# Fitting a nanobody to the strands and loops of an Ig-like domain

A site that mixes hydrophobic side chains, charged groups and exposed backbone poses a chemical problem: a binder must cover the greasy parts without leaving buried polar groups unpartnered. Here the site belongs to an Ig-like domain-containing protein from Entelegynae, and the binder is a nanobody. Every structure and every effect on binding is computed by a predictive model, not measured.

Target sequence: MPELWAVAGRRASLPCNLSEPDDSVTLILWYKGETKAPIYTLDARKGTLEKARHFPSTELGARANFVMSNDPPTLELNPVYAEDDGVYKCRTEFKRSRTLTQLVRLHVIGKFSLFLMCCTNGFSAFQITEE

Starting nanobody: QVQLQQSGGGLVQAGGSLRLSCAASGRMAIFIRMGWFRQAPGKEREFVGGINFVRGSTTYADSVRGRFTISRDDAKATVYLQMNSLKPEDTAVYYCATLAVLLDSDGNSNEEIWGQGTQVTVSS

Predicted complex (target, then binder):
């Protein structure tokens, strides 16, 4: 399972690769952990992908946006919080092709944790504070 | 970019010792973990040991536990692998690698960075 690390208070970019160039995406569903309800839905069943409807969960709200123009497309969390730490699943449904499922483990580096910064004058401990 | 420069390998008799160095340089980054790996001819690359900078802990493969020790010199941005009681089966090319987070604008990039490798040869 791919792993990503993000600093709390900054932007995290969770990839979802859409590798069916000759087919149409109908739905993209994002899940966190073992929850049954998606945390983000992109609904393209009634049109083109550019006109798809985006439905973030109330928990994510305006800080979540799925960006189709990135390569690969990404779920952007800005800002990311410590409680966003976890396993994410991207489920992609197509018109004709089999559903794709992709996992990513997001690690969130907390705002009061000490981290090892390199490389100006060696390794130095650094505490990230709220920005 | 962040770069890892290795040194300290060579030829040694069985039962001997060597210390490998892995010096980091380049742009500023948050280091998550650094590991030592080795690859003998005709074999898959294997984990030797590592240091987790977030937790402050070290781990070792069973084949080297008690013989190898990881340490660091923060002023020199260098991680060491002290190898004691060396055996012919420890003969390999040794690599250091790190997982680093590079900060840009309001985002970040996760980078896996590898040293160039150093040959360790243990004669019987």
């Amino acid at each position: 399972m791919p792993e990503l690390w993000a600093v709390a208070g900054r932007r995290a970019s969770l990839p979802c690769n859409l590798s069916e160039p000759d087919d149409s995406v109908t739905l993209i569903l994002w899940y966190k952990g073992e929850t049954k309800a998606p945390i983000y839905t992109l609904d393209a069943r009634k049109g083109t992908l550019e006109k798809a409807r985006h439905f973030p969960s109330t928990e994510l709200g305006a800080r979540a946006n799925f960006v189709m123009s990135n390569d690969p497309p990404t779920l952007e969390l800005n800002p990311v919080y410590a409680e966003d730490d976890g396993v994410y699943k991207c489920r992609t449904e197509f018109k004709r092709s089999r559903t794709l499922t992709q996992l990513v483990r997001l690690h969130v580096i907390g705002k009061f944790s000490l981290f090892l910064m390199c490389c100006t004058n060696g390794f130095s401990a650094f505490q990230i504070t709220e920005e | 970019q962040v770069q890892l420069q290795q040194s300290g390998g060579g030829l040694v008799q069985a039962g001997g010792s060597l210390r490998l160095s892995c010096a980091a340089s380049g742009r500023m980054a948050i280091f998550i973990r650094m590991g030592w790996f080795r690859q003998a001819p005709g074999k898959e690359r294997e984990f030797v040991g590592g240091i987790n900078f977030v937790r402050g802990s070290t781990t070792y493969a069973d084949s080297v536990r008690g013989r190898f020790t990881i340490s660091r010199d923060d002023a020199k941005a260098t991680v060491y692998l002290q190898m004691n009681s060396l055996k012919p089966e420890d003969t390999a090319v040794y690599y250091c690698a790190t997982l680093a987070v590079l900060l840009d604008s309001d985002g970040n990039s996760n980078e896996e960075i590898w040293g160039q490798g150093t040959q360790v040869t243990v004669s019987s």

Numbering runs sequentially along each chain and follows no antibody scheme. Initially, the binder's CDR1 loop lies mainly along the target loop from Phe115 to Phe123, while CDR2 touches target Trp5 and Leu116. CDR3 meets the strand around target Trp5 and the loop bearing Arg10 and Arg11. Each variant is built on the running best and compared with it.

## CDR1 and CDR3 along the target loops

Changing CDR1 isoleucine 30 to valine is expected to enhance affinity, and this variant becomes the running best. The shorter side chain keeps target Phe115 and trades Met117 for Leu114, while binder Val101 gains contact with target Trp5. Some packing on target Cys119 and Phe123 is lost, so the benefit may reflect a resettling of the loops.

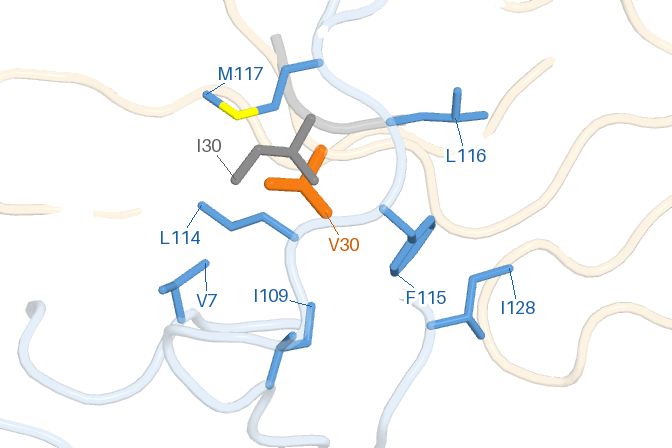
Isoleucine 30 to valine near target Leu114, Phe115 and Met117, with the old side chain gray, the new one orange and target residues blue. Only one of the repeated predictions is pictured each time, with dashes for its possible hydrogen bonds; only those that persist from model to model count as bonds in the text.

The next variant pairs phenylalanine 31 to leucine in CDR1 with asparagine 108 to aspartate in CDR3. It ranks better, and both are kept. Leu31 rests on target Phe126, giving up phenylalanine's packing and the backbone hydrogen bond to target Leu116. Asp108 exchanges hydrogen bonds to the target backbone for a salt bridge with Arg10, while binder Asp106 loses its bridge to target Arg11. The new charge pair plausibly helps, but neither substitution is tested alone.

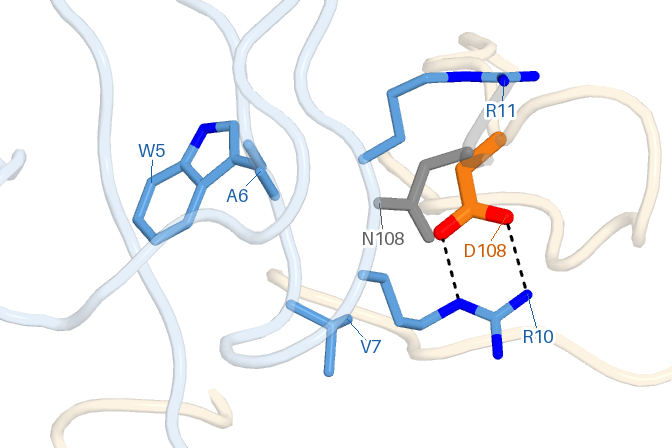
Asparagine 108 to aspartate, beside target Val7, Arg10 and Arg11.

Methionine 28 to alanine in CDR1, with leucine 102 to isoleucine and serine 109 to arginine in CDR3, is predicted to be helpful, and all three join the running best. Ala28 only grazes target Met117, which methionine lay against, and the CDR3 positions make no lasting target contact before or after. Packing on target Phe126 also diminishes, so the contacts do not explain the gain.

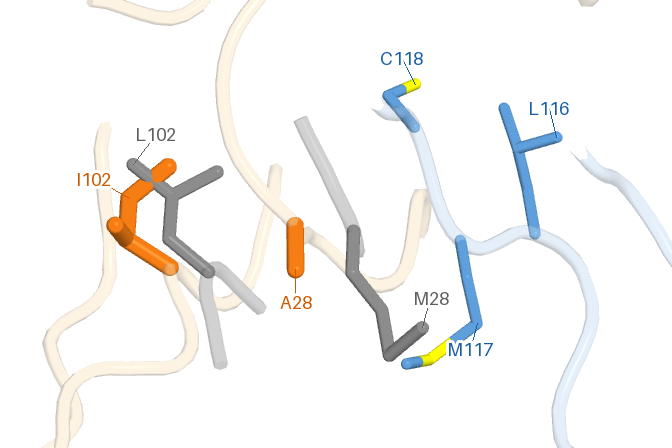
Methionine 28 to alanine and leucine 102 to isoleucine, with target Leu116, Met117 and Cys118.

## Around the target's Trp5 strand

Changing CDR3 asparagine 110 to phenylalanine is expected to reduce affinity sharply. Asn110 lies against target Leu4 and Trp5 and hydrogen-bonds to the Trp5 backbone, whereas the variant cannot be placed reliably. A phenyl ring cannot make that bond and may be too bulky.

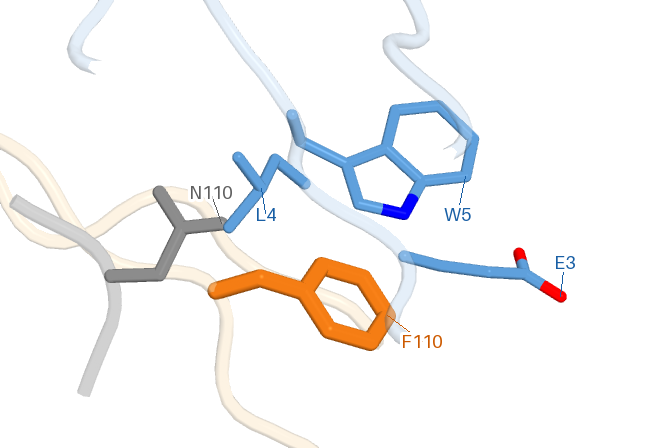
Asparagine 110 to phenylalanine, by target Glu3, Leu4 and Trp5.

A variant with isoleucine 32 to leucine in CDR1, plus leucine 99 to methionine and aspartate 104 to isoleucine in CDR3, ranks worse. Residue 32 still meets target Trp5 and Ile109, residue 99 loses a faint touch on Trp5, and residue 104 still skims target Arg10. Such small differences identify no culprit.

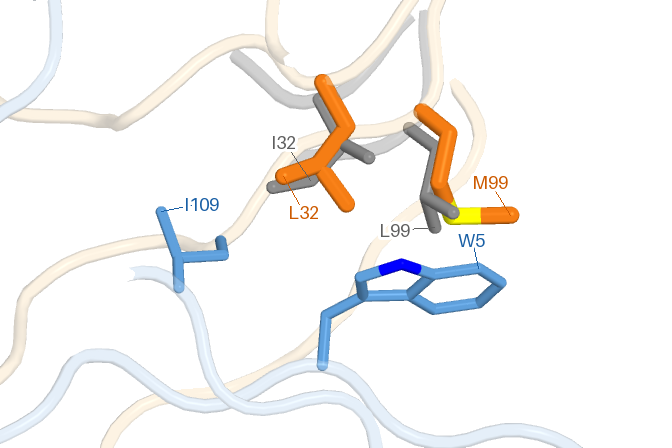
Isoleucine 32 to leucine and leucine 99 to methionine, with target Trp5 and Ile109.

With arginine 33 to lysine in CDR1 and asparagine 110 to glycine in CDR3, the nanobody is expected to be a much weaker binder. No dependable binding arrangement emerges. Arg33 only brushes target Trp5, so losing the Asn110 amide and its hydrogen bond is the likelier cause.

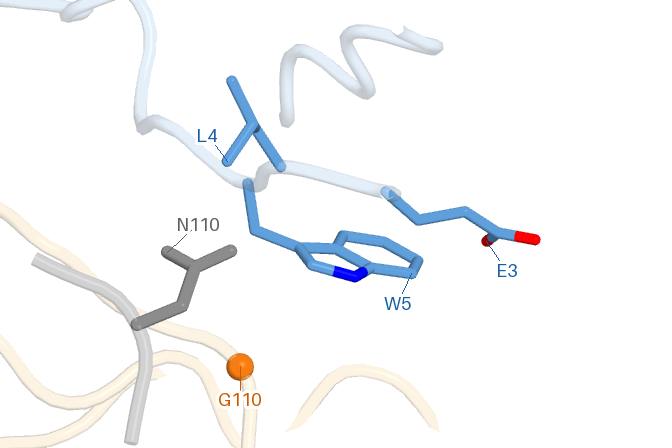
Asparagine 110 to glycine, by target Glu3, Leu4 and Trp5.

## The target's arginine loop and hydrophobic surfaces

Combining glycine 56 to serine in CDR2 with aspartate 106 to tryptophan and aspartate 108 to serine in CDR3 is predicted to be very harmful. The binder shifts, Trp106 loses the hydrogen bond to target Arg11, and Ser108 replaces the salt bridge to target Arg10 with a backbone bond to Arg11. Residue 56 stays out of steady contact. Removing negative charge beside these arginines is a plausible cost.

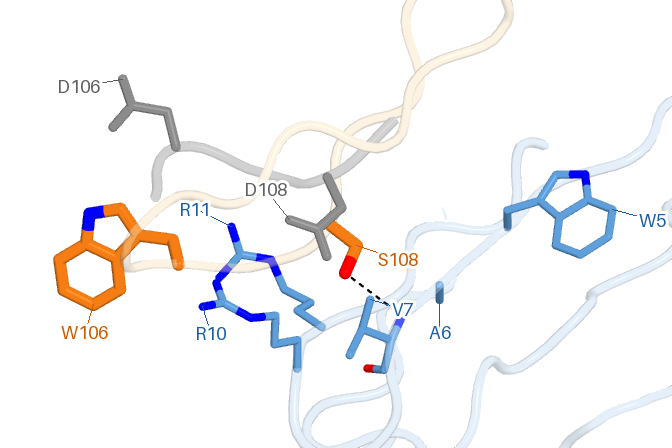
Aspartate 108 to serine and aspartate 106 to tryptophan, near target Arg10 and Arg11.

In CDR1, arginine 27 to tyrosine together with alanine 29 to tyrosine is expected to reduce affinity. Both positions previously made only glancing contact, and the rings now lie against target Cys119 and Met117, respectively. Added packing does not guarantee improvement, and the contacts leave this loss unexplained.

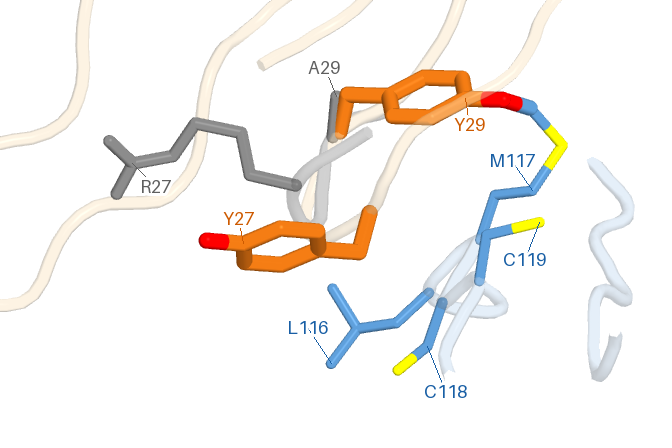
Alanine 29 to tyrosine and arginine 27 to tyrosine, along target Leu116 to Cys119.

On its own, CDR1 isoleucine 32 to methionine ranks far worse. Either side chain contacts target Trp5 and Ile109, so the partners do not explain the difference. Isoleucine's stiff, beta-branched shape may fit better, which would also agree with the earlier leucine variant.

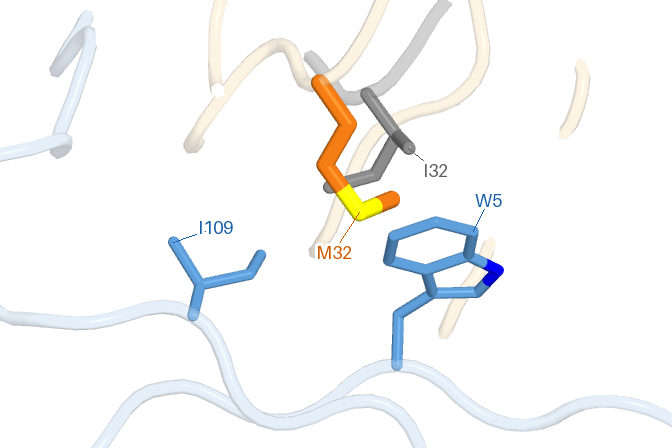
Isoleucine 32 to methionine, with target Trp5 and Ile109.

Arginine 27 to tryptophan, phenylalanine 53 to tyrosine and aspartate 108 to glycine, one in each CDR, are expected to give a far weaker binder. Trp27 settles on target Cys118, residue 53 moves from target Phe115 to Leu114, and Gly108 cannot form the salt bridge to target Arg10. That loss may outweigh the contacts gained here and elsewhere, although it is not isolated.

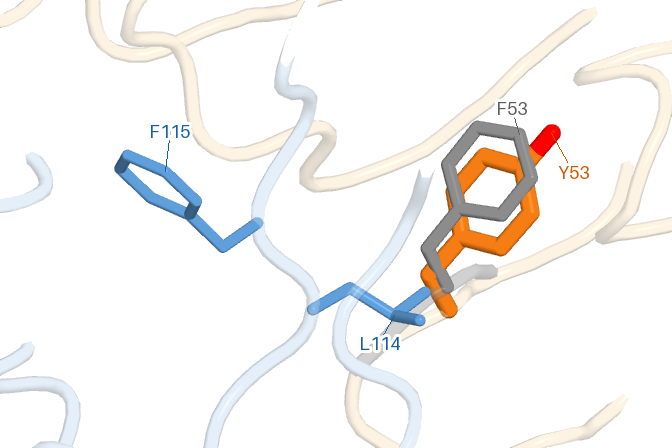
Phenylalanine 53 to tyrosine, beside target Leu114 and Phe115.

Glycine 26 to asparagine in CDR1 and valine 101 to methionine in CDR3 together rank much worse. Residue 26 remains marginal, while Met101 reaches beyond target Trp5 to Ala6 and Val7. The binder moves, gaining a salt bridge from its Arg33 to target Glu3 but separating its Ile32 from target Ile109. The longer methionine may displace neighboring packing.

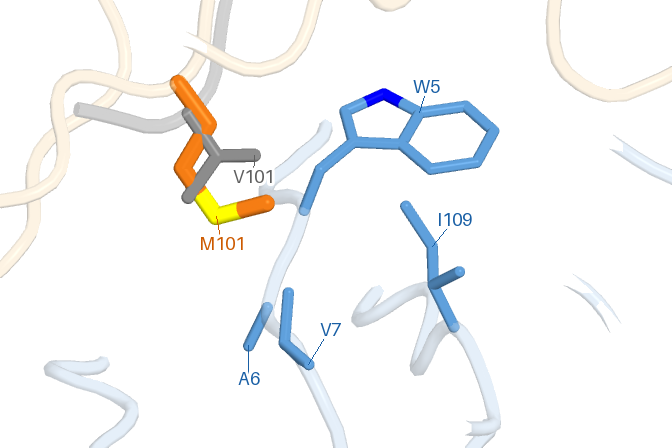
Valine 101 to methionine, with target Trp5, Ala6, Val7 and Ile109.

The single substitution glycine 26 to glutamate is predicted to be harmful. Glycine skims target Cys118 and Cys119, glutamate skims only Cys119, and the binder shifts. Both replacements at this position accompany movement, so CDR1 may rely on glycine's backbone freedom.

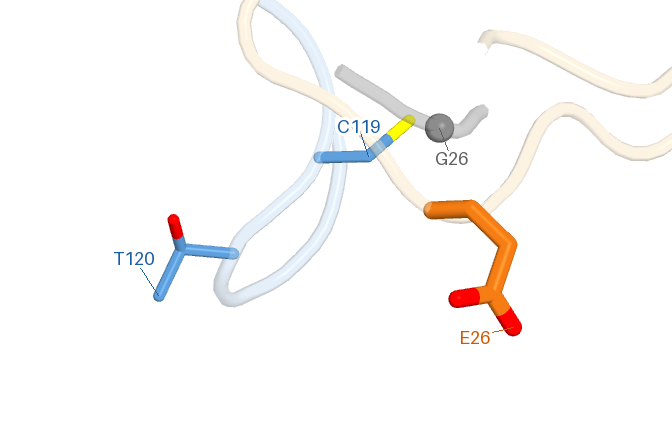
Glycine 26 to glutamate, near target Cys119 and Thr120.

Pairing isoleucine 32 to serine with asparagine 110 to aspartate is expected to reduce affinity greatly. Both original residues contact target Trp5, and without them no trustworthy complex is predicted. Serine removes hydrophobic surface, and aspartate's side chain cannot donate a hydrogen bond. Either could be responsible.

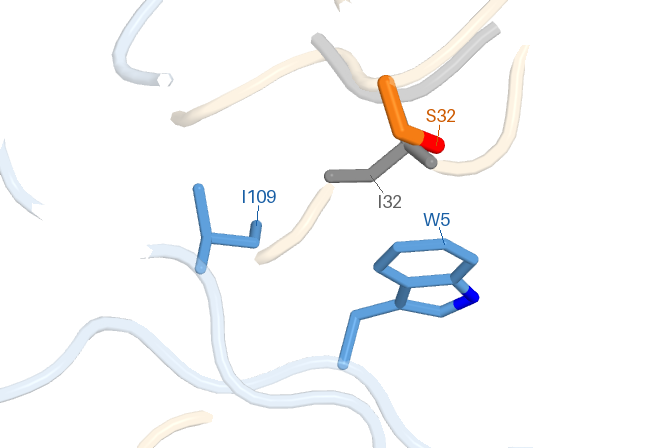
Isoleucine 32 to serine near target Trp5 and Ile109, with the variant superimposed on the earlier design's pose.

The CDR1 variant carrying leucine 31 to isoleucine and arginine 33 to glycine ranks far worse. In the running best, Leu31 rests on target Phe115 and Arg33 grazes target Trp5. Both contacts disappear as the binder shifts, perhaps because altered branching or added flexibility reshapes the loop.

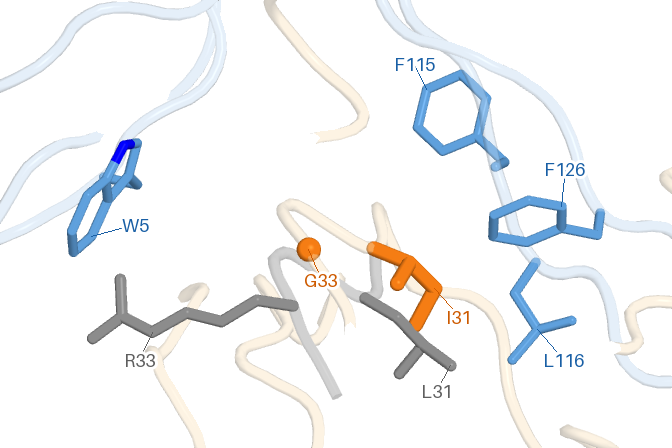
Leucine 31 to isoleucine and arginine 33 to glycine, with target Trp5 and Phe115.

## CDR3 against target Arg10

Leucine 103 to phenylalanine with aspartate 108 to leucine is predicted to be strongly harmful. Both original residues lie against target Arg10, and the variant finds no reliable placement. Arginine offers a hydrocarbon stem and a charged tip, and a purely hydrophobic pair probably leaves the tip unsatisfied.

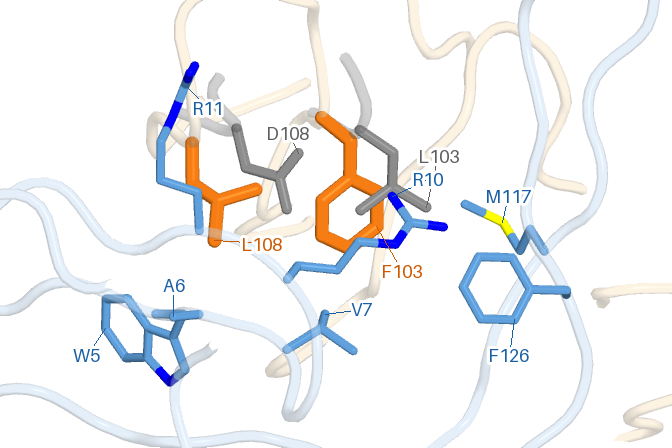
Aspartate 108 to leucine and leucine 103 to phenylalanine, near target Arg10 and Arg11.

Changing only leucine 103 to isoleucine is predicted to be harmless, ranking about the same, and is not carried forward. Ile103 still leans on target Arg10 despite a shift of the binder, suggesting that either aliphatic shape serves.

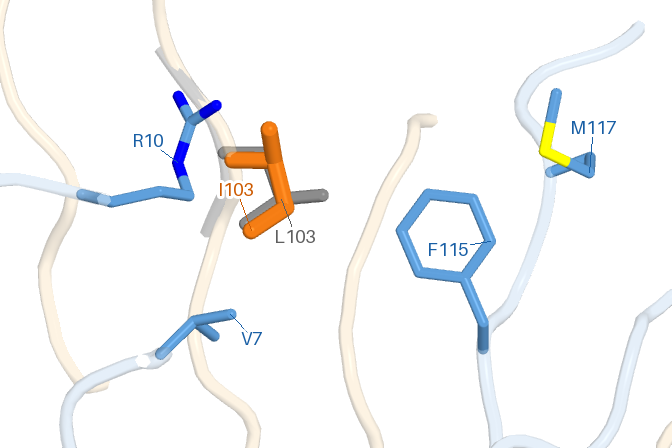
Leucine 103 to isoleucine, with target Val7, Arg10, Phe115 and Met117.

Arginine 55 to asparagine in CDR2, joined by leucine 103 to alanine and aspartate 108 to leucine, is expected to make a much weaker binder. The variant's position on the target is uncertain. Arg55 has no stable target contact to lose, so the likelier cause is the removal of packing and charge pairing at target Arg10.

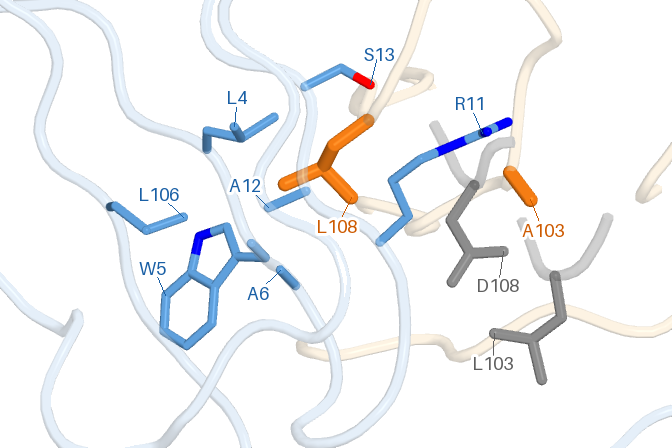
Aspartate 108 to leucine and leucine 103 to alanine, with the variant overlaid on the earlier design's pose and target Trp5, Ala6 and Arg11 drawn.

## The whole interface

The best design overall is the third variant, which carries Ala28, Val30, Leu31, Ile102, Asp108 and Arg109. It ranks far better than the start, and its interface is predicted with moderate confidence.

Final nanobody: QVQLQQSGGGLVQAGGSLRLSCAASGRAAVLIRMGWFRQAPGKEREFVGGINFVRGSTTYADSVRGRFTISRDDAKATVYLQMNSLKPEDTAVYYCATLAVILDSDGDRNEEIWGQGTQVTVSS

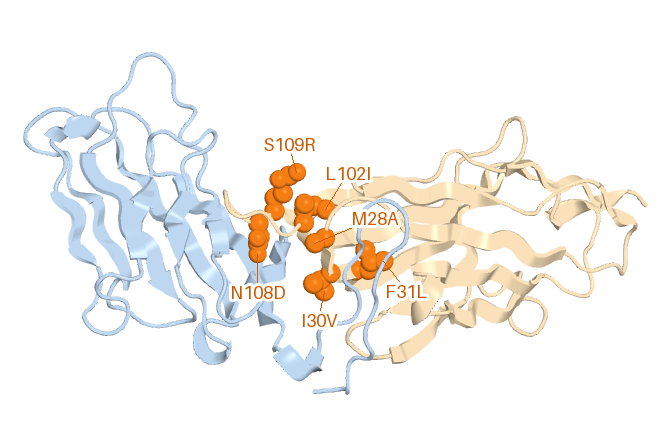
The final complex, with the target pale blue, the binder pale orange and side chains that differ from the start as orange spheres.

At target Trp5, the predictions favor branched hydrophobic side chains, binder Ile32 and Val101, with the Asn110 amide bonding to the target backbone. At target Arg10, they favor leucine or isoleucine at binder position 103 and a carboxylate at 108, while binder Asp106 hydrogen-bonds to target Arg11. The case for Asp108 is consistent, though it rests entirely on combined substitutions. Target Leu114 and Phe115 are covered by the binder's hydrophobic Val30, Leu31 and Phe53, with framework Asp74 alongside.

The predictions argue against replacing binder Asn110, removing the charge at 108, exchanging Ile32 even for a similar hydrophobic residue, or adding a side chain at Gly26. Every variant that introduces a large aromatic residue also ranks worse, so matching shape and polar partners appears to matter more here than adding bulk.